Mutational series of a minibinder against a DUF1826 domain-containing protein

The target is a DUF1826 domain-containing protein from Alphaproteobacteria.

Target sequence: MSQLLSGHNHGHTISNRPVARQQTAQDVVIGRQAEILADITAPGVGAAIWQRNPHTSFQTWIDALAVEQLPNLRVTVPVELAEEAVRTACKIAKTPPGPEQKMLAGDVGALALIYGDVMKTDYVQIRLDVSDGAMCPKFHLDNVPARLLCTYRGPGTEYVPEIHRQEPERIRTMNTGSVGLFRGATWASGERSSLLHRSPGAQAASGPRLLLVIDAAA

Starting binder: MAEMLSPELRRRAYLIAKRILERRVGASFTEEEFEEFLRKNPEKNRIFQAFLWLVMFQMLYPL

In silico complex, binder last:
């Protein structure tokens, strides 16, 4: 139960000096089914991770594409049009057609619909970021309510509770293909978002990366 | 994608996705009731289809 508890003012909500402990959201909940993503709204949760392992045929296919054949995309669309946006990006990049391309577009489309349901938004910004892996950004919070991340090729997102960000042995990495929903700095609650994440460093893996990012676009 | 799964796996995926949607709406349905619920609530059907797609995708990518 929430402690209304104790500190300076023992019974009233009007105070110019809050005495309750500020709750933080730094817990990571991990599950094997997509519904875990909805747990991002539970108290204390800073990230919800759906663990998936890449299928050999999909992973072999996407790892074999030339970098210019990887779709790139940055659009704001209604959630139900995300799949088509990816298909269009694939046509533009001349991504080889076939069942694996349909799997990629379908996965993004389904994730956008789930994101919209969880975040109660009709519109999303979808990004497919193609990079050559030469970044080493710092641990951070995004300036959004929540961000969905999935790395389809290359190493996955690293994350750590803020209080442990100087402890390398506590840094965790999402598997390629896993889906993470991370609270951002503007998450609307009384809890402070305190689970940080970053892209993997340049020394992690070589070669092109493909990262999915989904944000609310009110 | 459904054509890539056996009938048994498609059935299991359907039941998993149905349970997920039931938890989200706070109700329990027979299958006949569920199909009627989806017909009457197109936005819920879209969410059900998204979960179904993701469950079937997961079955193609086992641990």
């Amino acid at each position: 139960m929430s402690q209304l508890l104790s500190g300076h003012n023992h019974g009233h909500t009007i105070s110019n000096r809050p005495v309750a402990r500020q709750q933080t959201a730094q817990d990571v909940v991990i599950g094997r089914q997509a519904e875990i993503l909805a747990d991002i709204t539970a108290p204390g949760v800073g990230a919800a991770i759906w663990q998936r392992n890449p299928h050999t045929s999909f992973q072999t296919w996407i790892d074999a594409l030339a970098v210019e054949q990887l779709p790139n995309l940055r659009v704001t669309v209604p959630v139900e049009l995300a799949e088509e946006a990816v298909r269009t990006a694939c046509k533009i990049a001349k991504t080889p057609p076939g069942p694996e391309q349909k799997m990629l577009a379908g996965d993004v489309g389904a994730l956008a619909l789930i994101y919209g349901d969880v975040m109660k938004t009709d519109y999303v910004q979808i990004r497919l970021d193609v990079s050559d892996g030469a970044m080493c950004p710092k641990f951070h919070l995004d300036n959004v309510p929540a961000r969905l991340l999935c790395t389809y090729r290359g190493p996955g997102t690293e994350y750590v509770p803020e209080i442990h960000r100087q402890e390398p042995e506590r840094i965790r990495t999402m598997n390629t293909g896993s889906v993470g929903l991370f609270r951002g700095a503007t998450w609307a609650s009384g809890e402070r978002s305190s689970l940080l994440h970053r892209s993997p460093g340049a020394q992690a893996a070589s070669g092109p990366r493909l990262l999915l990012v989904i944000d609310a676009a009110a | 994608m459904a054509e890539m799964l056996s009938p048994e796996l498609r059935r299991r995926a359907y039941l998993i996705a149905k349970r997920i949607l039931e938890r989200r709406v706070g109700a329990s349905f027979t299958e006949e009731e569920f199909e009627e619920f989806l017909r009457k609530n197109p936005e819920k059907n879209r969410i059900f289809q998204a979960f179904l797609w993701l469950v079937m995708f997961q079955m193609l990518y086992p641990l």

All structures and outcomes described here come from computation, not from experiment.

The R46I variant retains about the predicted affinity of the starting design, which remains the running best. In binder helix 3, Arg46 only grazes target Leu113, whereas isoleucine packs against it. The added hydrophobic contact brings no evident benefit.

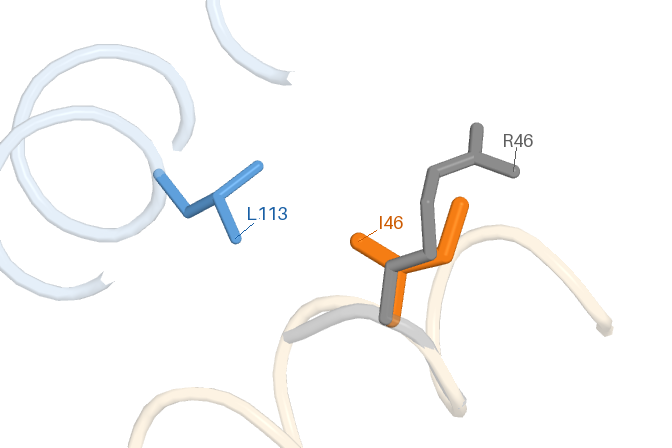
R46I beside target Leu113, with the old side chain gray, the new one orange and target residues blue. These views use one predicted model apiece and draw its polar contacts as dashes; a bond that most other predictions lack is treated as absent in the text.

Upon W53R, the complex is predicted to form less readily. Binder Trp53, in helix 3, lies against target Met103, Gly106 and Asp107, and the arginine variant cannot be placed reliably. A broad ring probably covers the surface over the glycine better than a flexible, charged chain.

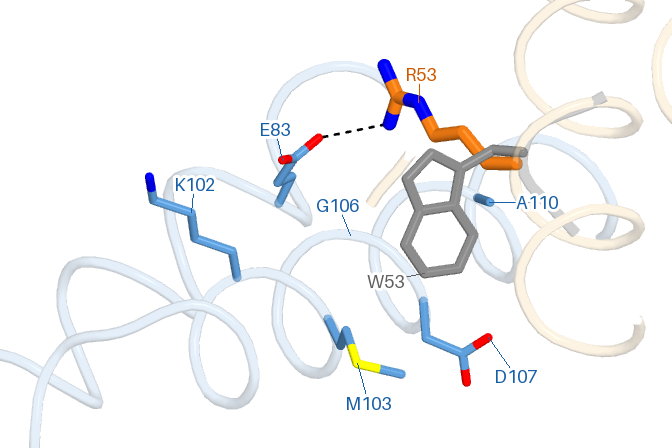
W53R with target Met103, Gly106, Asp107 and their neighbors.

The binding prediction for I47L with L63F is a loss. Binder Ile47, in helix 3, contacts target Leu113 and Asp117, while the binder's terminal Leu63 rests on target Asn53. The variant's binding mode is uncertain, and neither mutation can be blamed alone.

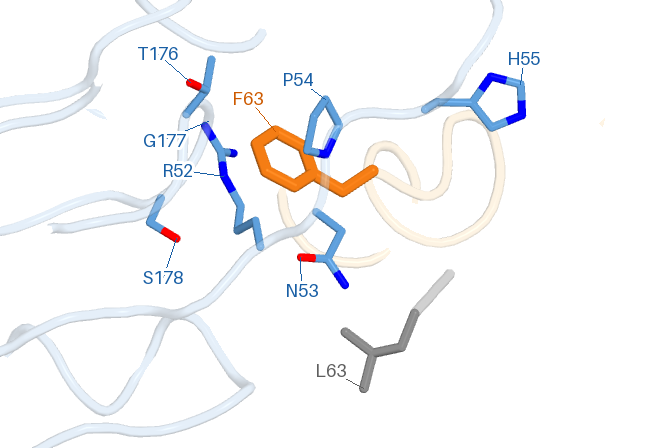
L63F overlaid on the earlier pose, near target Arg52, Asn53, Pro54 and His55.

With R23H, predicted affinity falls far below the running best. Arg23, in binder helix 1, forms a salt bridge with target Glu35, and no dependable pose emerges with histidine. Being shorter and mostly neutral, histidine is probably unable to replace that pairing.

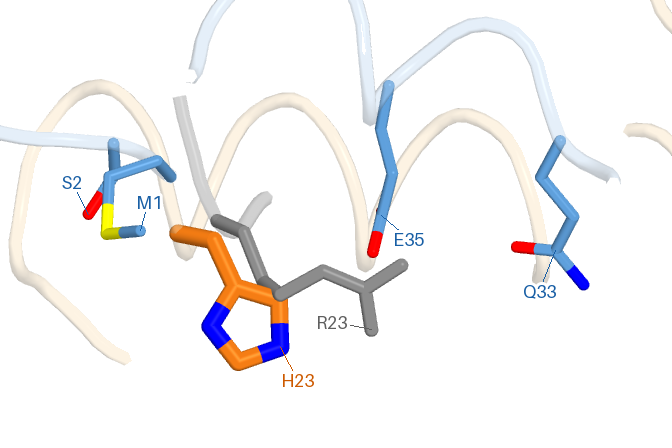
R23H with target Met1, Ser2, Gln33 and Glu35.

Upon F51W, the modelled complex forms far more readily, and this variant becomes the running best. In binder helix 3, Phe51 packs against target Ala34 and Ile114. Tryptophan keeps these contacts and also reaches target Glu35, suggesting that its larger ring fills the site more completely.

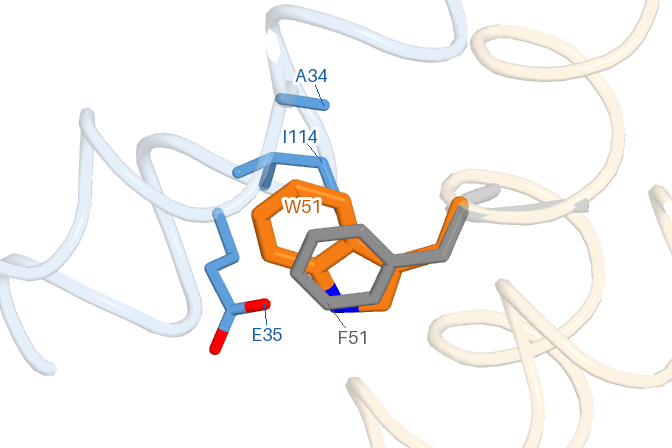
F51W with target Ala34, Glu35 and Ile114.

For I47R with W53K, the computed result is a large loss of binding. In the running best, binder Ile47 touches target Asp117, and binder Trp53 spans target Met103, Gly106, Asp107 and Ala110. The variant has no reliable placement. Putting charges at these packing positions probably sacrifices hydrophobic contact, though the individual effects are unresolved.

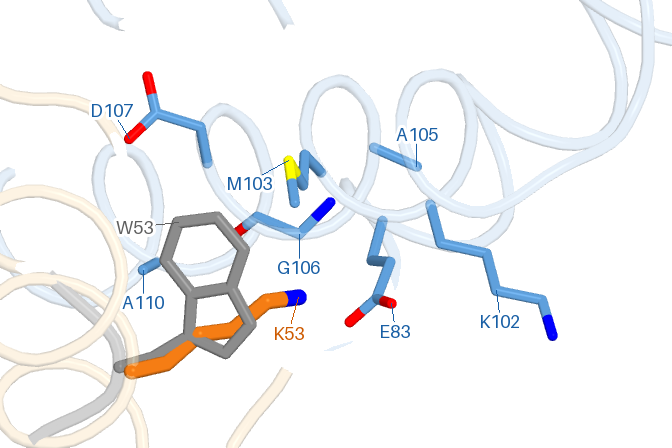
W53K overlaid on the earlier pose, near target Met103, Gly106, Asp107 and Ala110.

The L60V mutation diminishes predicted affinity versus the running best. Leu60, late in binder helix 3, brushes target Met103, while valine brushes target His55. Elsewhere, binder Arg24 gains a hydrogen bond to the backbone of target Asp117, and binder Ile47 meets target Leu113. These contacts do not explain the loss.

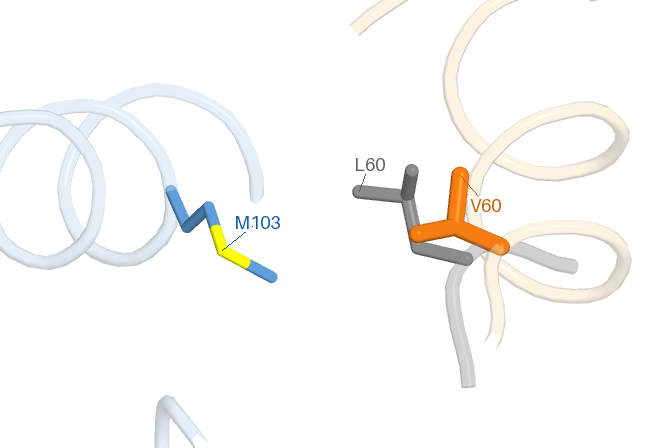
L60V beside target Met103.

Upon R24Y, the complex is expected to form far less readily. Arg24, in binder helix 1, makes a salt bridge with target Asp117, and the tyrosine variant yields no trustworthy pose. Removal of the positive charge facing this aspartate is the likely cause.

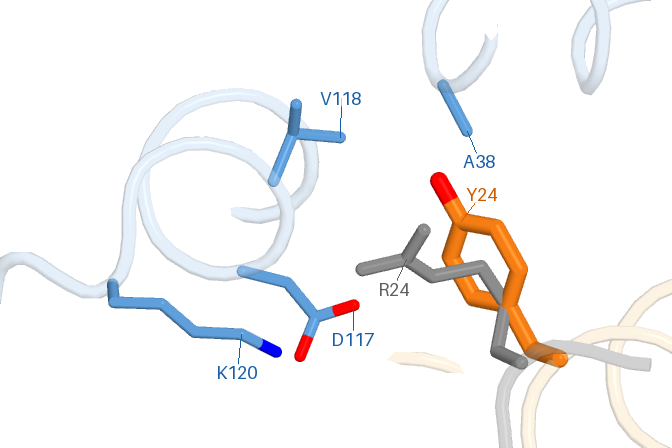
R24Y with target Ala38, Asp117, Val118 and Lys120.

The binding prediction for I20V is a large loss. In binder helix 1, both Ile20 and its replacement lie against target Glu35, and binder Leu54 even gains contact with target Ala34. The shorter valine may fit less snugly, but the contacts leave the size of the effect unexplained.

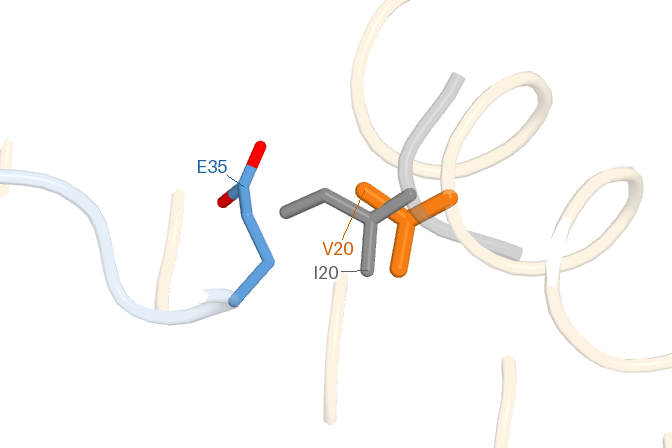
I20V beside target Glu35.

With A50Y and W51D together, predicted affinity drops sharply. In the running best, binder Ala50 nestles against target Ala110, Leu113 and Ile114, and binder Trp51 covers target Ala34, Glu35 and Ile114. The variant docks differently, with its Tyr50 hydrogen bonding to target Glu83 and its Asp51 against target Leu113. Crowding by tyrosine, an acid in place of a ring, or both could be responsible.

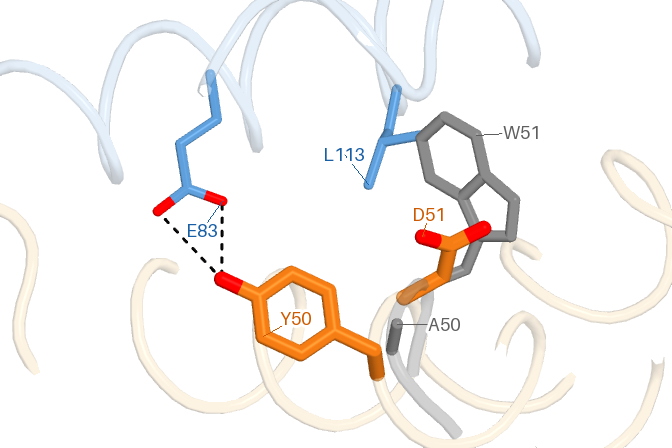
A50Y and W51D with target Glu83 and Leu113, the old binder overlaid on the new pose.

Upon Q58R, the modelled complex forms far less readily. Gln58, in binder helix 3, packs against target Trp50 and hydrogen bonds to it and to the backbone of target Arg32. Arginine keeps only the backbone bond and brings its positive charge near that same arginine. Repulsion and the lost tryptophan contacts probably both contribute.

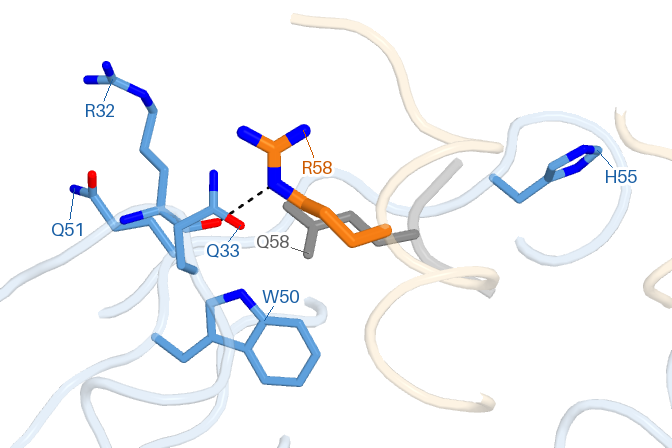
Q58R with target Arg32, Trp50 and their neighbors.

For E43K with P62D, the computed result is a gain in binding, and both mutations join F51W in the running best. Glu43 and Pro62, at opposite ends of binder helix 3, have no persistent contact with the target. Lys43 now forms a salt bridge with target Asp122, and Asp62 with target Arg32. Complementing these charged loop residues plausibly helps, although the share of each mutation is unknown.

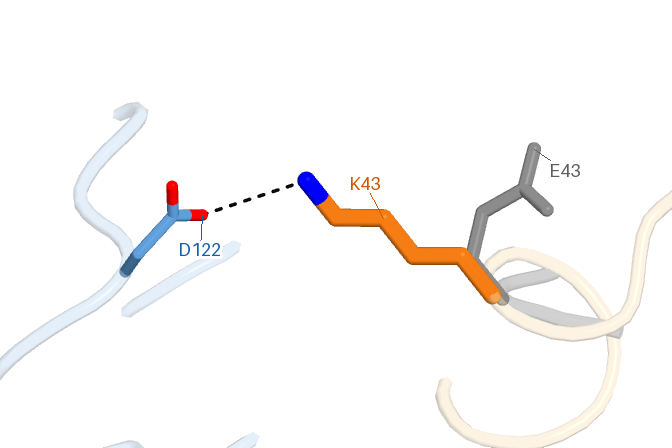
E43K beside target Asp122.

The Y61G mutation greatly improves predicted affinity and is carried forward. Tyr61, near the end of binder helix 3, lies along the target loop from Arg52 to His55, which glycine only skims. Meanwhile, binder Phe57 gains contact with target Pro54, binder Ile47 meets target Leu113, and binder Gln58 hydrogen bonds to the backbone of target Gln51. Removing the ring may let the helix settle more closely.

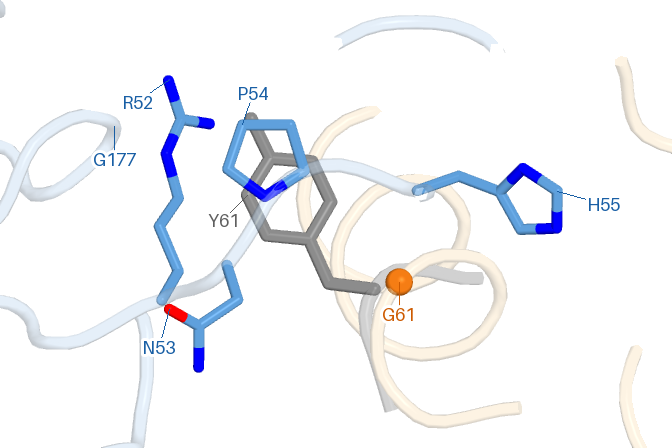
Y61G with target Arg52, Asn53, Pro54, His55 and Gly177.

Upon D62E, the complex is predicted to form about as readily, and the running best keeps Asp62. Either acid pairs with target Arg32, suggesting that charge matters more here than length. Binder Ile47 loses contact with target Leu113, and binder Gln58 its bond to target Gln51, without evident net cost.

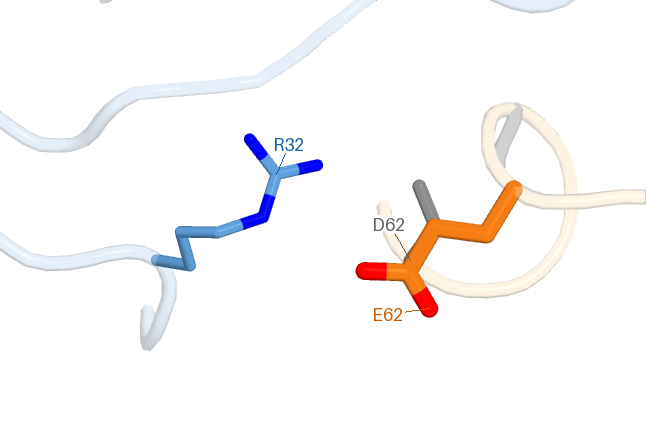
D62E beside target Arg32.

The binding prediction for L60V, now made alongside Lys43, Gly61 and Asp62, is essentially no change, so leucine stays. Binder Leu60 here packs against target His55 and Met103, while valine keeps only the histidine. New contacts from binder Met1, Met4 and Leu54 to target Met103, His55 and Ile114, respectively, may compensate. Given the earlier loss, the effect of this mutation appears to depend on the surrounding sequence.

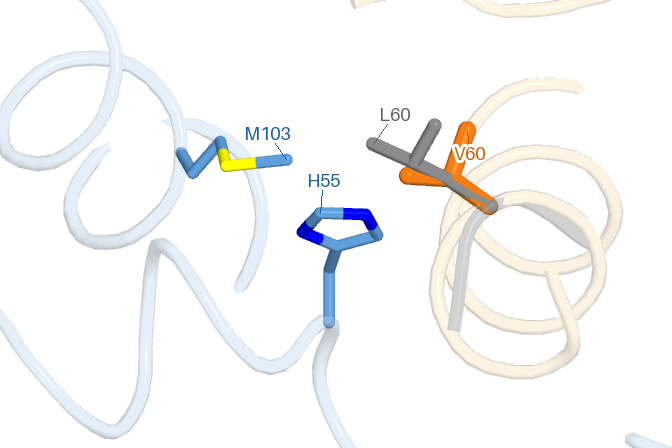
L60V with target His55 and Met103.

With W51K, predicted affinity is diminished versus the running best. Lysine forms a salt bridge with target Glu35 and still touches target Ile114, but lacks the contact that binder Trp51 makes with target Ala34. Binder Leu54 gains target Ile114, yet binder Arg24 approaches the like charge of target Lys120, and binder Gln58 loses its packing against target Arg52. The new ion pair apparently cannot make up for the ring.

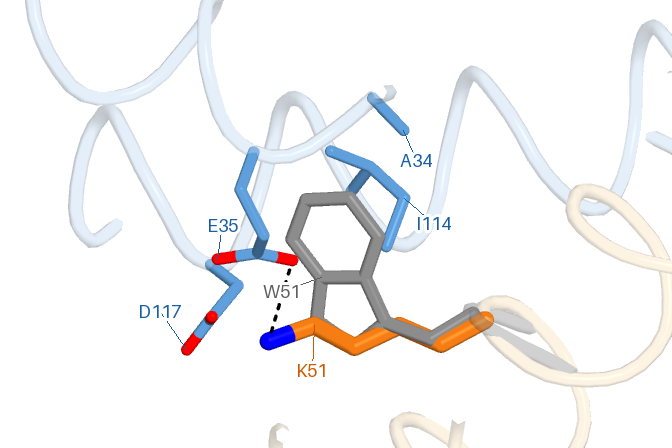
W51K with target Ala34, Glu35, Ile114 and Asp117.

The best design overall carries E43K, F51W, Y61G and P62D, and is predicted to bind far better than the start, with a confidently modelled interface.

Final binder: MAEMLSPELRRRAYLIAKRILERRVGASFTEEEFEEFLRKNPKKNRIFQAWLWLVMFQMLGDL

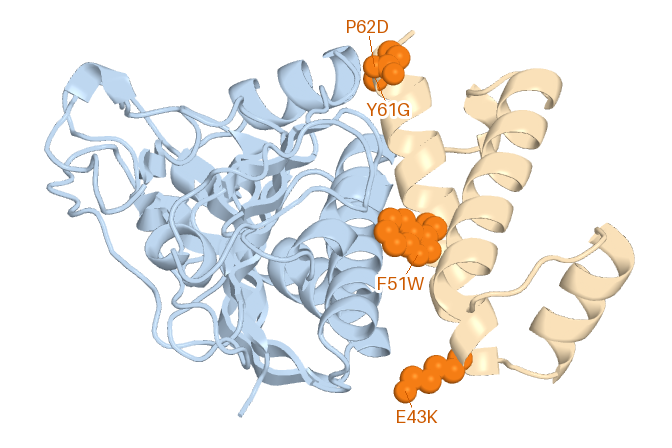
The final complex, with the target pale blue, the binder pale orange and side chains that differ from the start as orange spheres.

The predictions favor a binder whose helix 3 lays a hydrophobic face along the target helix from Met103 to Asp117. That face comprises binder Ile47, a small Ala50, tryptophans at 51 and 53, Leu54 and Phe57, with Trp51 also reaching target Ala34 and Glu35. Nearby, a neutral Gln58 supplies hydrogen bonds, and glycine is preferred to tyrosine at binder position 61. In helix 1, isoleucine is strongly preferred to valine at position 20.

Around this core, the predictions favor complementary charges: binder Arg23, Arg24 and Lys43 opposite target Glu35, Asp117 and Asp122, respectively, and either acid at binder position 62 opposite target Arg32. They disfavor replacing either interface tryptophan with a charged residue, giving up the helix 1 salt bridges, and placing arginine at binder position 58 beside target Arg32.